# Side-chain swaps in a minibinder against a Hymenobacter HEAT repeat protein

The target was a HEAT repeat domain-containing protein from Hymenobacter.

Target sequence: MPNASSSLESLRNQALGPDPEAAYEAFEALTAIGTEEVVQFYLYLLETAERGWRNRAAMGLAYLGDERAVTPLLRAIQRPETRGSNGTMVYALTQFDCRHLLKELFQIVFQQGYEAQLMALMAIEAQDFEYSLEDVAIIQQQWGVTQLAPSTSLLELGLENIGELVEEL

Starting binder sequence: MTDKEVIKEARKLVKAAGEAIPKKRLKPVEKLIDFLEENNGDEVLKDSIDLLDLVEALYMFAKMA

Co-folded model of the target and the binder:
Amino acid sequence: MPNASSSLESLRNQALGPDPEAAYEAFEALTAIGTEEVVQFYLYLLETAERGWRNRAAMGLAYLGDERAVTPLLRAIQRPETRGSNGTMVYALTQFDCRHLLKELFQIVFQQGYEAQLMALMAIEAQDFEYSLEDVAIIQQQWGVTQLAPSTSLLELGLENIGELVEEL
Amino acid sequence: MTDKEVIKEARKLVKAAGEAIPKKRLKPVEKLIDFLEENNGDEVLKDSIDLLDLVEALYMFAKMA
């Protein structure tokens, strides 16, 4: 008789398969199962080059709420090859407790594309943070540099609002 | 899919998900859709495919809730 490992392997293969509707259904089923094996599969997918797999895994981890996802999500967001395609991962990251990530969220606001910037900024506005004087110094220094040549997307977010948030640290 | 078709599909999915997902989780997504719809910039348009990944996952969450 087939076992749970056999059925899970079938869903994982379907999730990575060529049929988009079947892949979506498999991700839904895997997320509903939500076992340790599913969490590990999603953590693995964050490291892949395939945007769709990364994004569905990130959102699945956010739904499951496993805090082990926080560091891998941040690492995936920070990889140069995900720049411009990491907004979904930033959204997923912000669904977790980001208490100790204020510096990293500001770095996203200063340096990434619009979707990532917006998701990080809204998290900074909505959550509470623990940070050191060293963190504040780094954030202020990076803000100073950023203001010298702000990206078009950063101008759309609003330099005054961002400056006020930095000054209140 | 064209950028207009992506935006239309994203709004449809967000509307469907919004009945089950708290408004505070949808607000950033709605702002992104509004910005993409109002802007023709090449940098912004690059995010349109990632937007569908996000809203499809939110719709999945709405169904599971």
């Amino acid at each position: 008789m087939p076992n749970a490992s056999s059925s899970l392997e079938s869903l994982r293969n379907q999730a990575l398969g060529p049929d988009p509707e079947a892949a979506y259904e498999a991700f839904e089923a895997l997320t509903a199962i939500g076992t340790e094996e599913v969490v590990q599969f999603y953590l693995y997918l964050l490291e892949t080059a395939e945007r769709g797999w990364r994004n569905r895994a990130a959102m699945g981890l956010a739904y499951l709420g496993d805090e082990r996802a926080v560091t891998p999500l941040l690492r995936a967001i920070q990889r140069p090859e995900t720049r411009g395609s990491n907004g979904t991962m930033v959204y997923a990251l912000t669904q977790f407790d980001c208490r100790h990530l204020l510096k990293e969220l500001f770095q996203i606001v200063f340096q990434q594309g619009y979707e990532a910037q917006l998701m990080a900024l809204m998290a900074i506005e909505a959550q509470d943070f623990e940070y050191s004087l060293e963190d504040v110094a780094i954030i202020q220094q990076q803000w100073g540099v950023t203001q010298l040549a702000p990206s078009t997307s950063l101008l759309e977010l609003g330099l005054e609002n961002i400056g006020e948030l930095v000054e209140e640290l | 899919m064209t950028d207009k078709e992506v935006i239309k599909e994203a709004r449809k999915l967000v509307k469907a998900a919004g009945e089950a997902i708290p408004k505070k989780r949808l607000k950033p997504v709605e702002k992104l859709i509004d910005f993409l719809e109002e802007n023709n910039g090449d940098e912004v348009l690059k995010d349109s495919i990632d937007l569908l990944d996000l809203v499809e996952a939110l719709y999945m969450f709405a169904k599971m809730a």

All structures and effects on binding here were computed, so they are plausible estimates rather than measurements.

## 1. Asp53 to Phe

Swapping Asp53 to Phe in the binder's fourth helix lowered predicted affinity. The aspartate had hydrogen-bonded to the target's Asn55, whereas the ring simply lay against target residues Arg51, Gly52 and Asn55. Nonpolar contact was probably poor compensation for a hydrogen bond in such polar surroundings. The starting design remained the incumbent, the best so far.

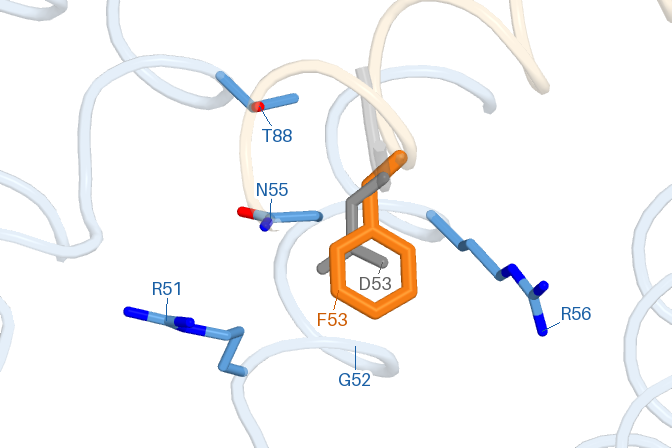
Binder Asp53 (gray) to Phe (orange), with target residues including Arg51, Gly52 and Asn55 in blue. These views use one predicted model apiece and draw its polar contacts as dashes; only those that persist from model to model count as bonds in the text.

## 2. Asp53 to Val and Leu54 to Phe

This variant combined Asp53 to Val with Leu54 to Phe and scored far below the incumbent. It could not be placed reliably on the target, so its contacts were unknown. Valine could not supply the hydrogen bond to target Asn55, and phenylalanine may have crowded leucine's place among target Met59, Thr88 and Tyr91. Either swap could have been responsible.

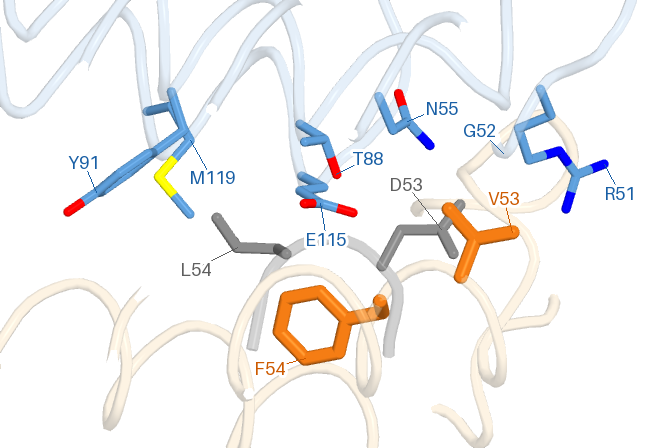
Asp53 to Val and Leu54 to Phe, overlaid on the incumbent's pose near target Asn55, Thr88 and Tyr91.

## 3. Leu51 to Phe

The predicted effect of Leu51 to Phe, also in the fourth helix, was negative. Both side chains only grazed the target's Glu115, so the contacts did not explain the decline. Leucine stayed.

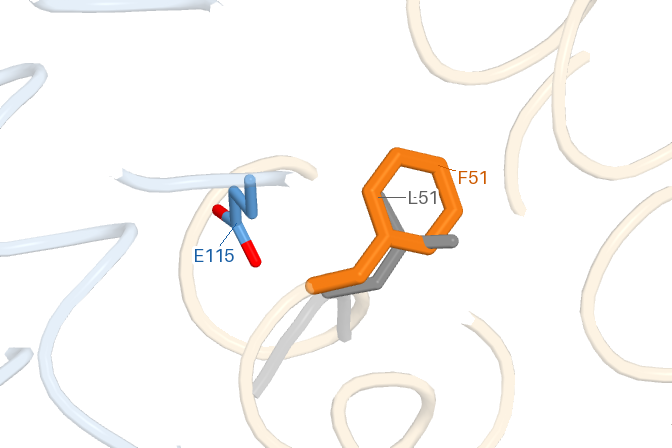
Leu51 to Phe beside the target's Glu115.

## 4. Leu32 to Val

In the binder's second helix, Leu32 to Val left predicted affinity about level. Leucine had rested against target Tyr114, Glu115, Leu118 and Met119, while the shorter valine reached only Glu115 and Leu118. The extra reach apparently mattered little, and the incumbent stood.

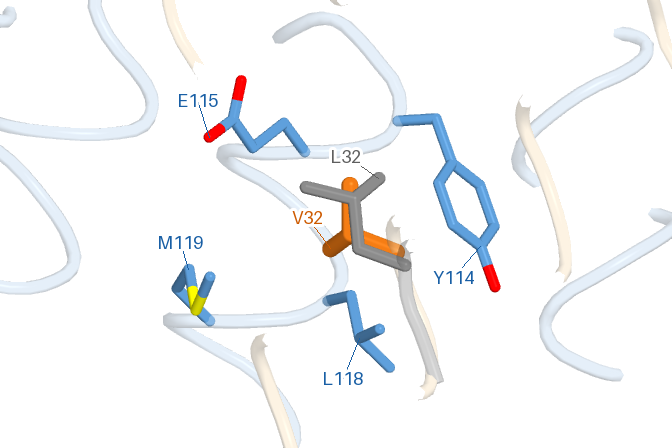
Leu32 to Val with target Tyr114, Glu115, Leu118 and Met119.

## 5. Phe61 to Gln

The fourth-helix swap Phe61 to Gln scored about even with the incumbent and was not adopted. The ring had leaned on target Met59 and Tyr63. Glutamine still met Tyr63 and formed a hydrogen bond to the Met59 backbone, which may have offset the lost hydrophobic contact.

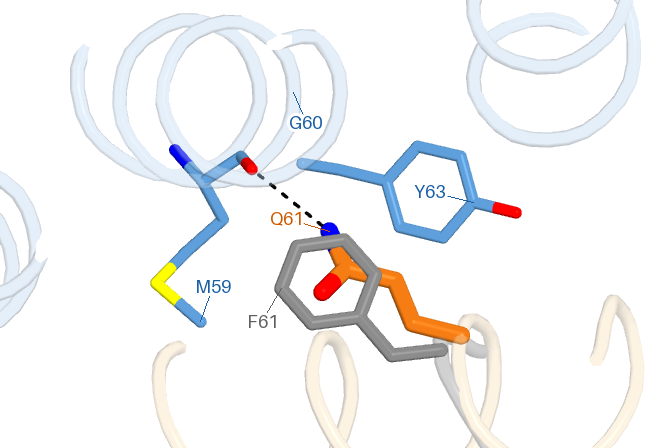
Phe61 to Gln with target Met59, Gly60 and Tyr63.

## 6. Asp53 to Arg

With Asp53 to Arg, predicted affinity fell sharply. No dependable pose emerged to show what replaced the hydrogen bond to target Asn55. A long, positive side chain was plausibly unwelcome near the target's Arg51 and Arg56. Together with the phenylalanine and valine variants, this suggested a preference for a short, acidic residue here.

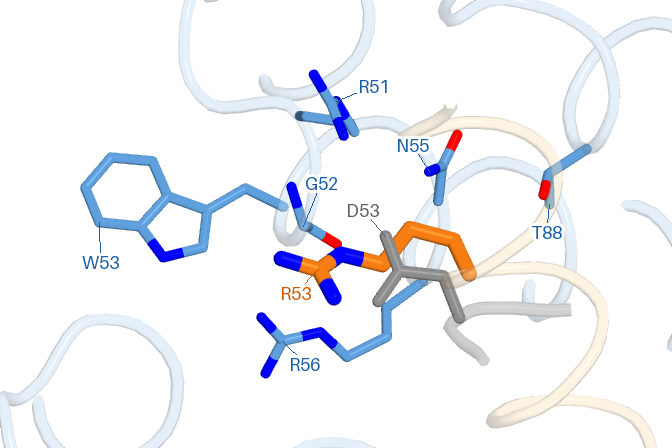
Asp53 to Arg, overlaid on the incumbent's pose near target Arg51, Asn55 and Arg56.

## 7. Leu54 to Met

Leu54 to Met had a roughly neutral predicted effect. Methionine preserved leucine's contacts with target Thr88 and Tyr91 and exchanged target Met59 for Met119. A flexible hydrophobic residue of similar size seemed to serve equally well, and leucine was retained.

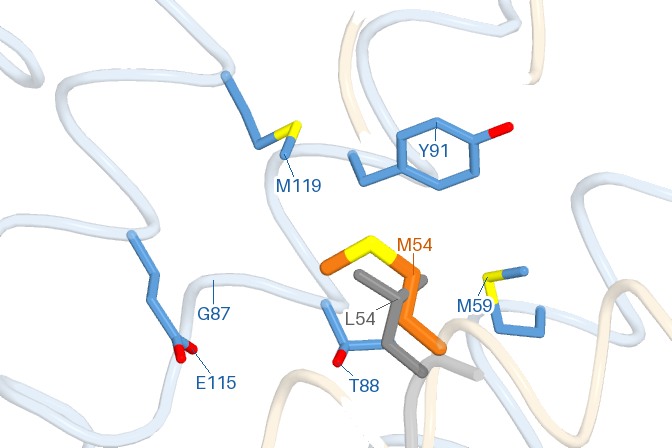
Leu54 to Met among target Met59, Thr88, Tyr91 and Met119.

## 8. Pro28 to Asp and Tyr59 to Ile

Pairing Pro28 to Asp in the second helix with Tyr59 to Ile in the fourth had a strongly negative predicted effect. Proline had nestled against target Met119 and Met122, but aspartate found no lasting partner. The binder's Arg25 and Val29 also lost interactions with target Tyr91, as did its Lys31 with target Leu118. Binder position 59 merely brushed target Tyr24 either way. Placing a charge at a hydrophobic patch was the likelier cause, though neither swap was tested alone.

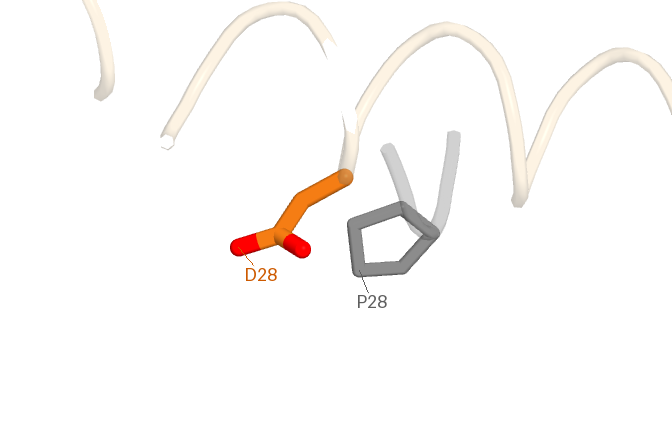
Pro28 to Asp, with the old binder overlaid on the new pose and no target residue near enough to draw.

## 9. Asp47 to Gln and Ala57 to Glu

Predicted affinity dropped steeply when the loop swap Asp47 to Gln accompanied Ala57 to Glu in the fourth helix. Glutamine removed a negative charge near target Glu115 but gave up a hydrogen bond to that residue's backbone. Alanine had touched target Met59, and glutamate reached target Arg56 as well. Meanwhile, binder Asp50 lost its backbone hydrogen bond to target Thr88, and binder Asp53 lost hold of target Asn55. The larger residue at 57 may have disturbed these polar anchors, although the loop swap could also have done so.

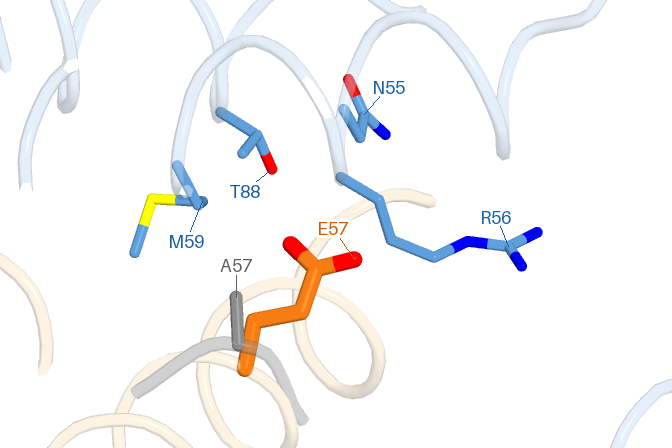
Ala57 to Glu with target Asn55, Arg56, Met59 and Thr88.

## 10. Gly18 to Ala and Lys63 to Arg

A variant carrying Gly18 to Ala in the first helix and Lys63 to Arg in the fourth scored above the incumbent and replaced it. Position 18 had no consistent target contact before or after, and arginine kept lysine's salt bridge to target Glu28. Elsewhere, the backbone of binder Asp50 gained a hydrogen bond to target Glu115. Alanine may have steadied its helix, or arginine may have paired better with the carboxylate, but their contributions could not be separated.

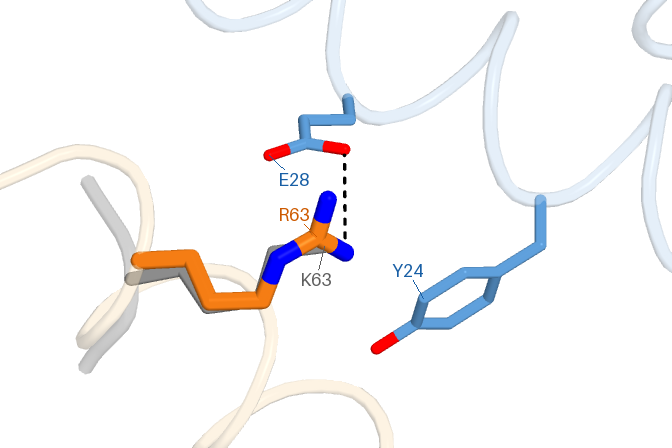
Lys63 to Arg with target Tyr24 and Glu28.

## 11. Ser48 to Asp

Swapping Ser48 to Asp in a binder loop raised predicted affinity. Serine had touched target Gly84 and Gly113 and hydrogen-bonded to the backbone of target Tyr114. Aspartate made no persistent contact, and the binder shifted on the target.

The first helix now engaged: binder Arg11 lay against target Tyr114 and formed a salt bridge with Glu115, while binder Lys15 met target Leu118. In exchange, binder Arg25 lost its hydrogen bonds to target Tyr91 and Gln95, and binder Pro28 left target Met119. The benefit therefore seemed indirect, arising from the new pose. This variant became the incumbent, with Ala18 and Arg63 carried along.

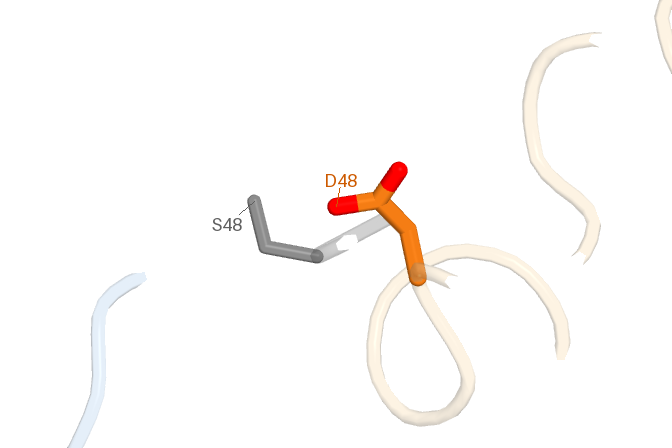
Ser48 to Asp, with the old binder overlaid on the new pose and no target residue within drawing range.

## 12. Ala57 to Leu and Arg63 to His

Together, Ala57 to Leu and Arg63 to His scored far below the new incumbent. Leucine kept alanine's contact with target Met59 but traded Thr88 for Tyr24 and Arg56. Histidine, shorter and usually uncharged, lost the salt bridge to target Glu28. The pose moved too, restoring some earlier contacts of binder Arg25 and Pro28 at the expense of those made by Arg11 and Lys15. Added bulk at 57, the missing charge at 63, or both could have explained the result.

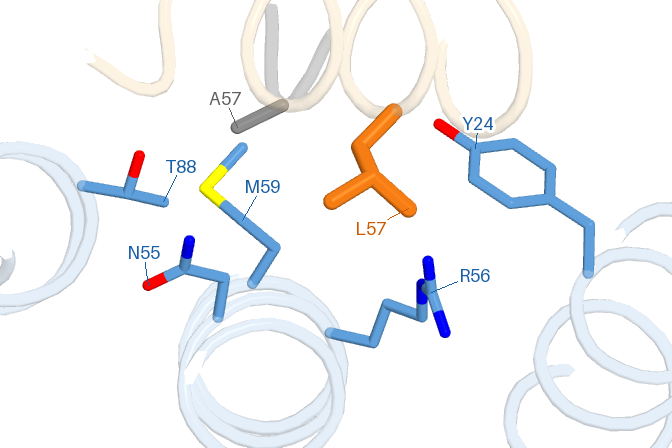
Ala57 to Leu with target Tyr24, Arg56, Met59 and Thr88.

## 13. Arg11 to Lys and Glu19 to Trp

The first-helix swaps Arg11 to Lys and Glu19 to Trp had a negative predicted effect. Lysine stayed against target Tyr114, but its salt bridge went to target Glu156 instead of Glu115. Tryptophan extended glutamate's contact with target Met122 to Tyr91 and Ala123. Binder Asp50 also came close to the like-charged target Glu115. Poorer charge balance there may have outweighed the added hydrophobic contact, and neither swap was kept.

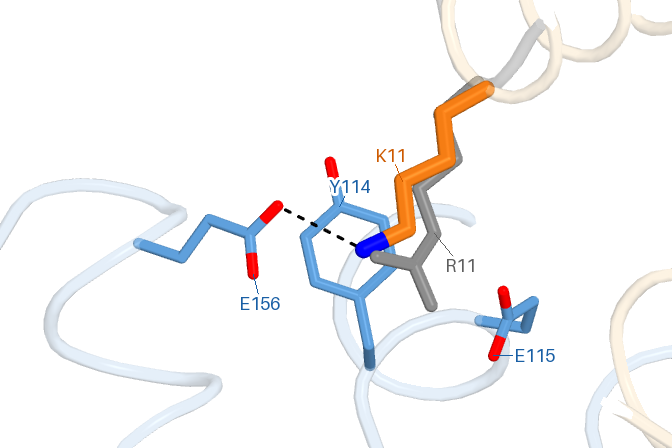
Arg11 to Lys with target Tyr114, Glu115 and Glu156.

## 14. Arg11 to Tyr and Leu51 to Asn

With Arg11 to Tyr and Leu51 to Asn, predicted affinity fell a long way. Tyrosine lay against target Tyr114 and Glu156 but could not replace arginine's salt bridge to Glu115. Asparagine only skimmed that glutamate, which leucine had contacted more fully in the incumbent. Binder Asp50 and Phe61 also parted from target Ser85 and Gln95, respectively. Both swaps reduced contact with Glu115, a plausible shared reason for the loss.

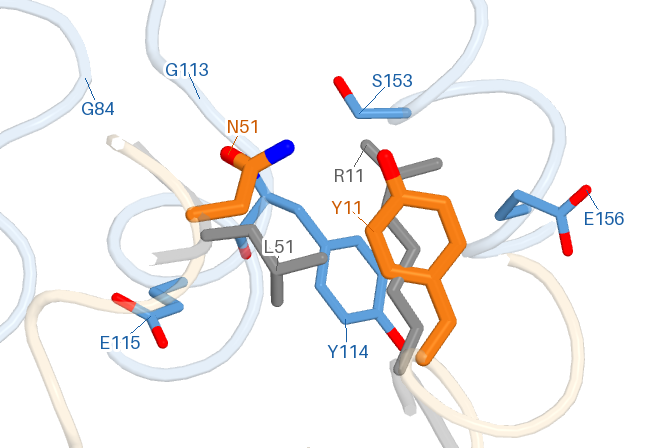
Arg11 to Tyr and Leu51 to Asn, with the old binder overlaid on the new pose near target Tyr114, Glu115 and Glu156.

## 15. Leu52 to Lys

The predicted effect of Leu52 to Lys, in the fourth helix, was strongly negative. Neither residue held a contact with the target, yet the pose changed. Binder Arg11 and Lys15 lost interactions around target Tyr114, Glu115 and Leu118, while binder Arg25 and Pro28 returned to earlier partners. Leucine may have supported the binder's own fold, though the target contacts could not establish that.

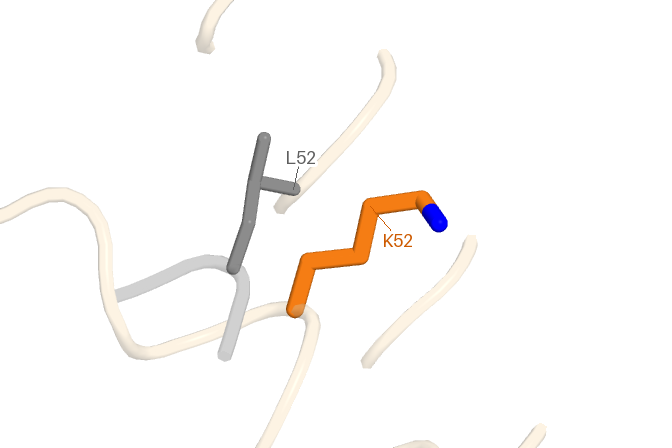
Leu52 to Lys, with no target residue close enough to appear.

## 16. Ala57 to Gly and Ala65 to Lys

When Ala57 to Gly was combined with Ala65 to Lys at the binder's C-terminus, predicted affinity rose, and both swaps were kept. Glycine only grazed target Met59 and Thr88, where alanine had rested, and position 65 stayed at the fringe of target Tyr63. Binder Met60 gained contact with target Arg56, and binder Leu54 exchanged target Tyr91 for Glu115. Removing a methyl group may have let the helix settle differently, even though binder Asp50 drew near the like-charged Glu115. The lysine's share remained unknown.

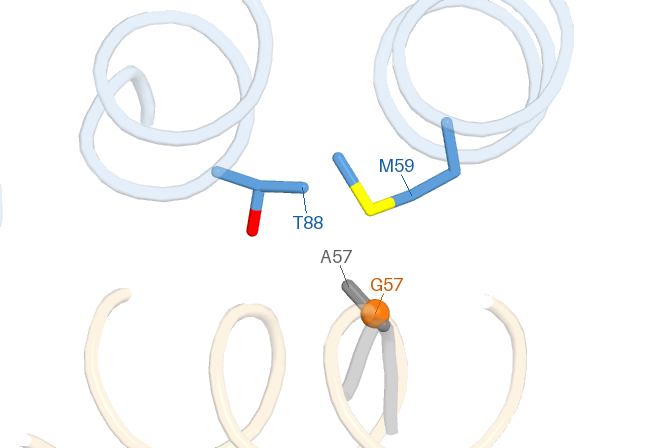
Ala57 to Gly with target Met59 and Thr88.

## The resulting design

Variant 16 was the best overall and scored far above the starting design, with a confidently predicted interface. It carried Gly18 to Ala, Ser48 to Asp, Ala57 to Gly, Lys63 to Arg and Ala65 to Lys.

Final binder sequence: MTDKEVIKEARKLVKAAAEAIPKKRLKPVEKLIDFLEENNGDEVLKDDIDLLDLVEGLYMFARMK

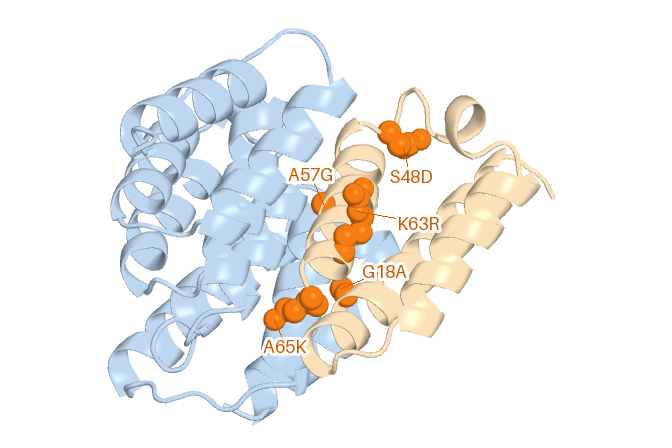
The final complex, with the target pale blue, the binder pale orange and side chains that differ from the start as orange spheres.

## What this target wants from a binder

The predictions favored a fourth helix with a hydrophobic face between polar anchors. Binder Leu54, Leu58, Met60, Phe61 and Met64 covered a target surface that included Tyr24, Met59, Tyr63, Tyr91 and Met119. Methionine at 54 and glutamine at 61 were tolerated in the starting design. At one end, binder Asp50 hydrogen-bonded to the backbone of target Asn86 and Gly87, while binder Asp53 paired with target Arg51 and Asn55. At the other, a long, positive residue at 63 met target Glu28.

They also favored the pose that appeared with Asp48 and brought in the first helix. There, binder Arg11 and Lys15 formed salt bridges with target Glu115 and Glu125, respectively, and the small Ala18 ended up against target Tyr91, Met119 and Met122.

Single swaps argued against an aromatic or positive residue at binder position 53, phenylalanine at 51 and lysine at 52. With less certainty, because the swaps came in pairs, the predictions favored keeping position 57 very small and not replacing the arginine at 11 or the positive charge at 63.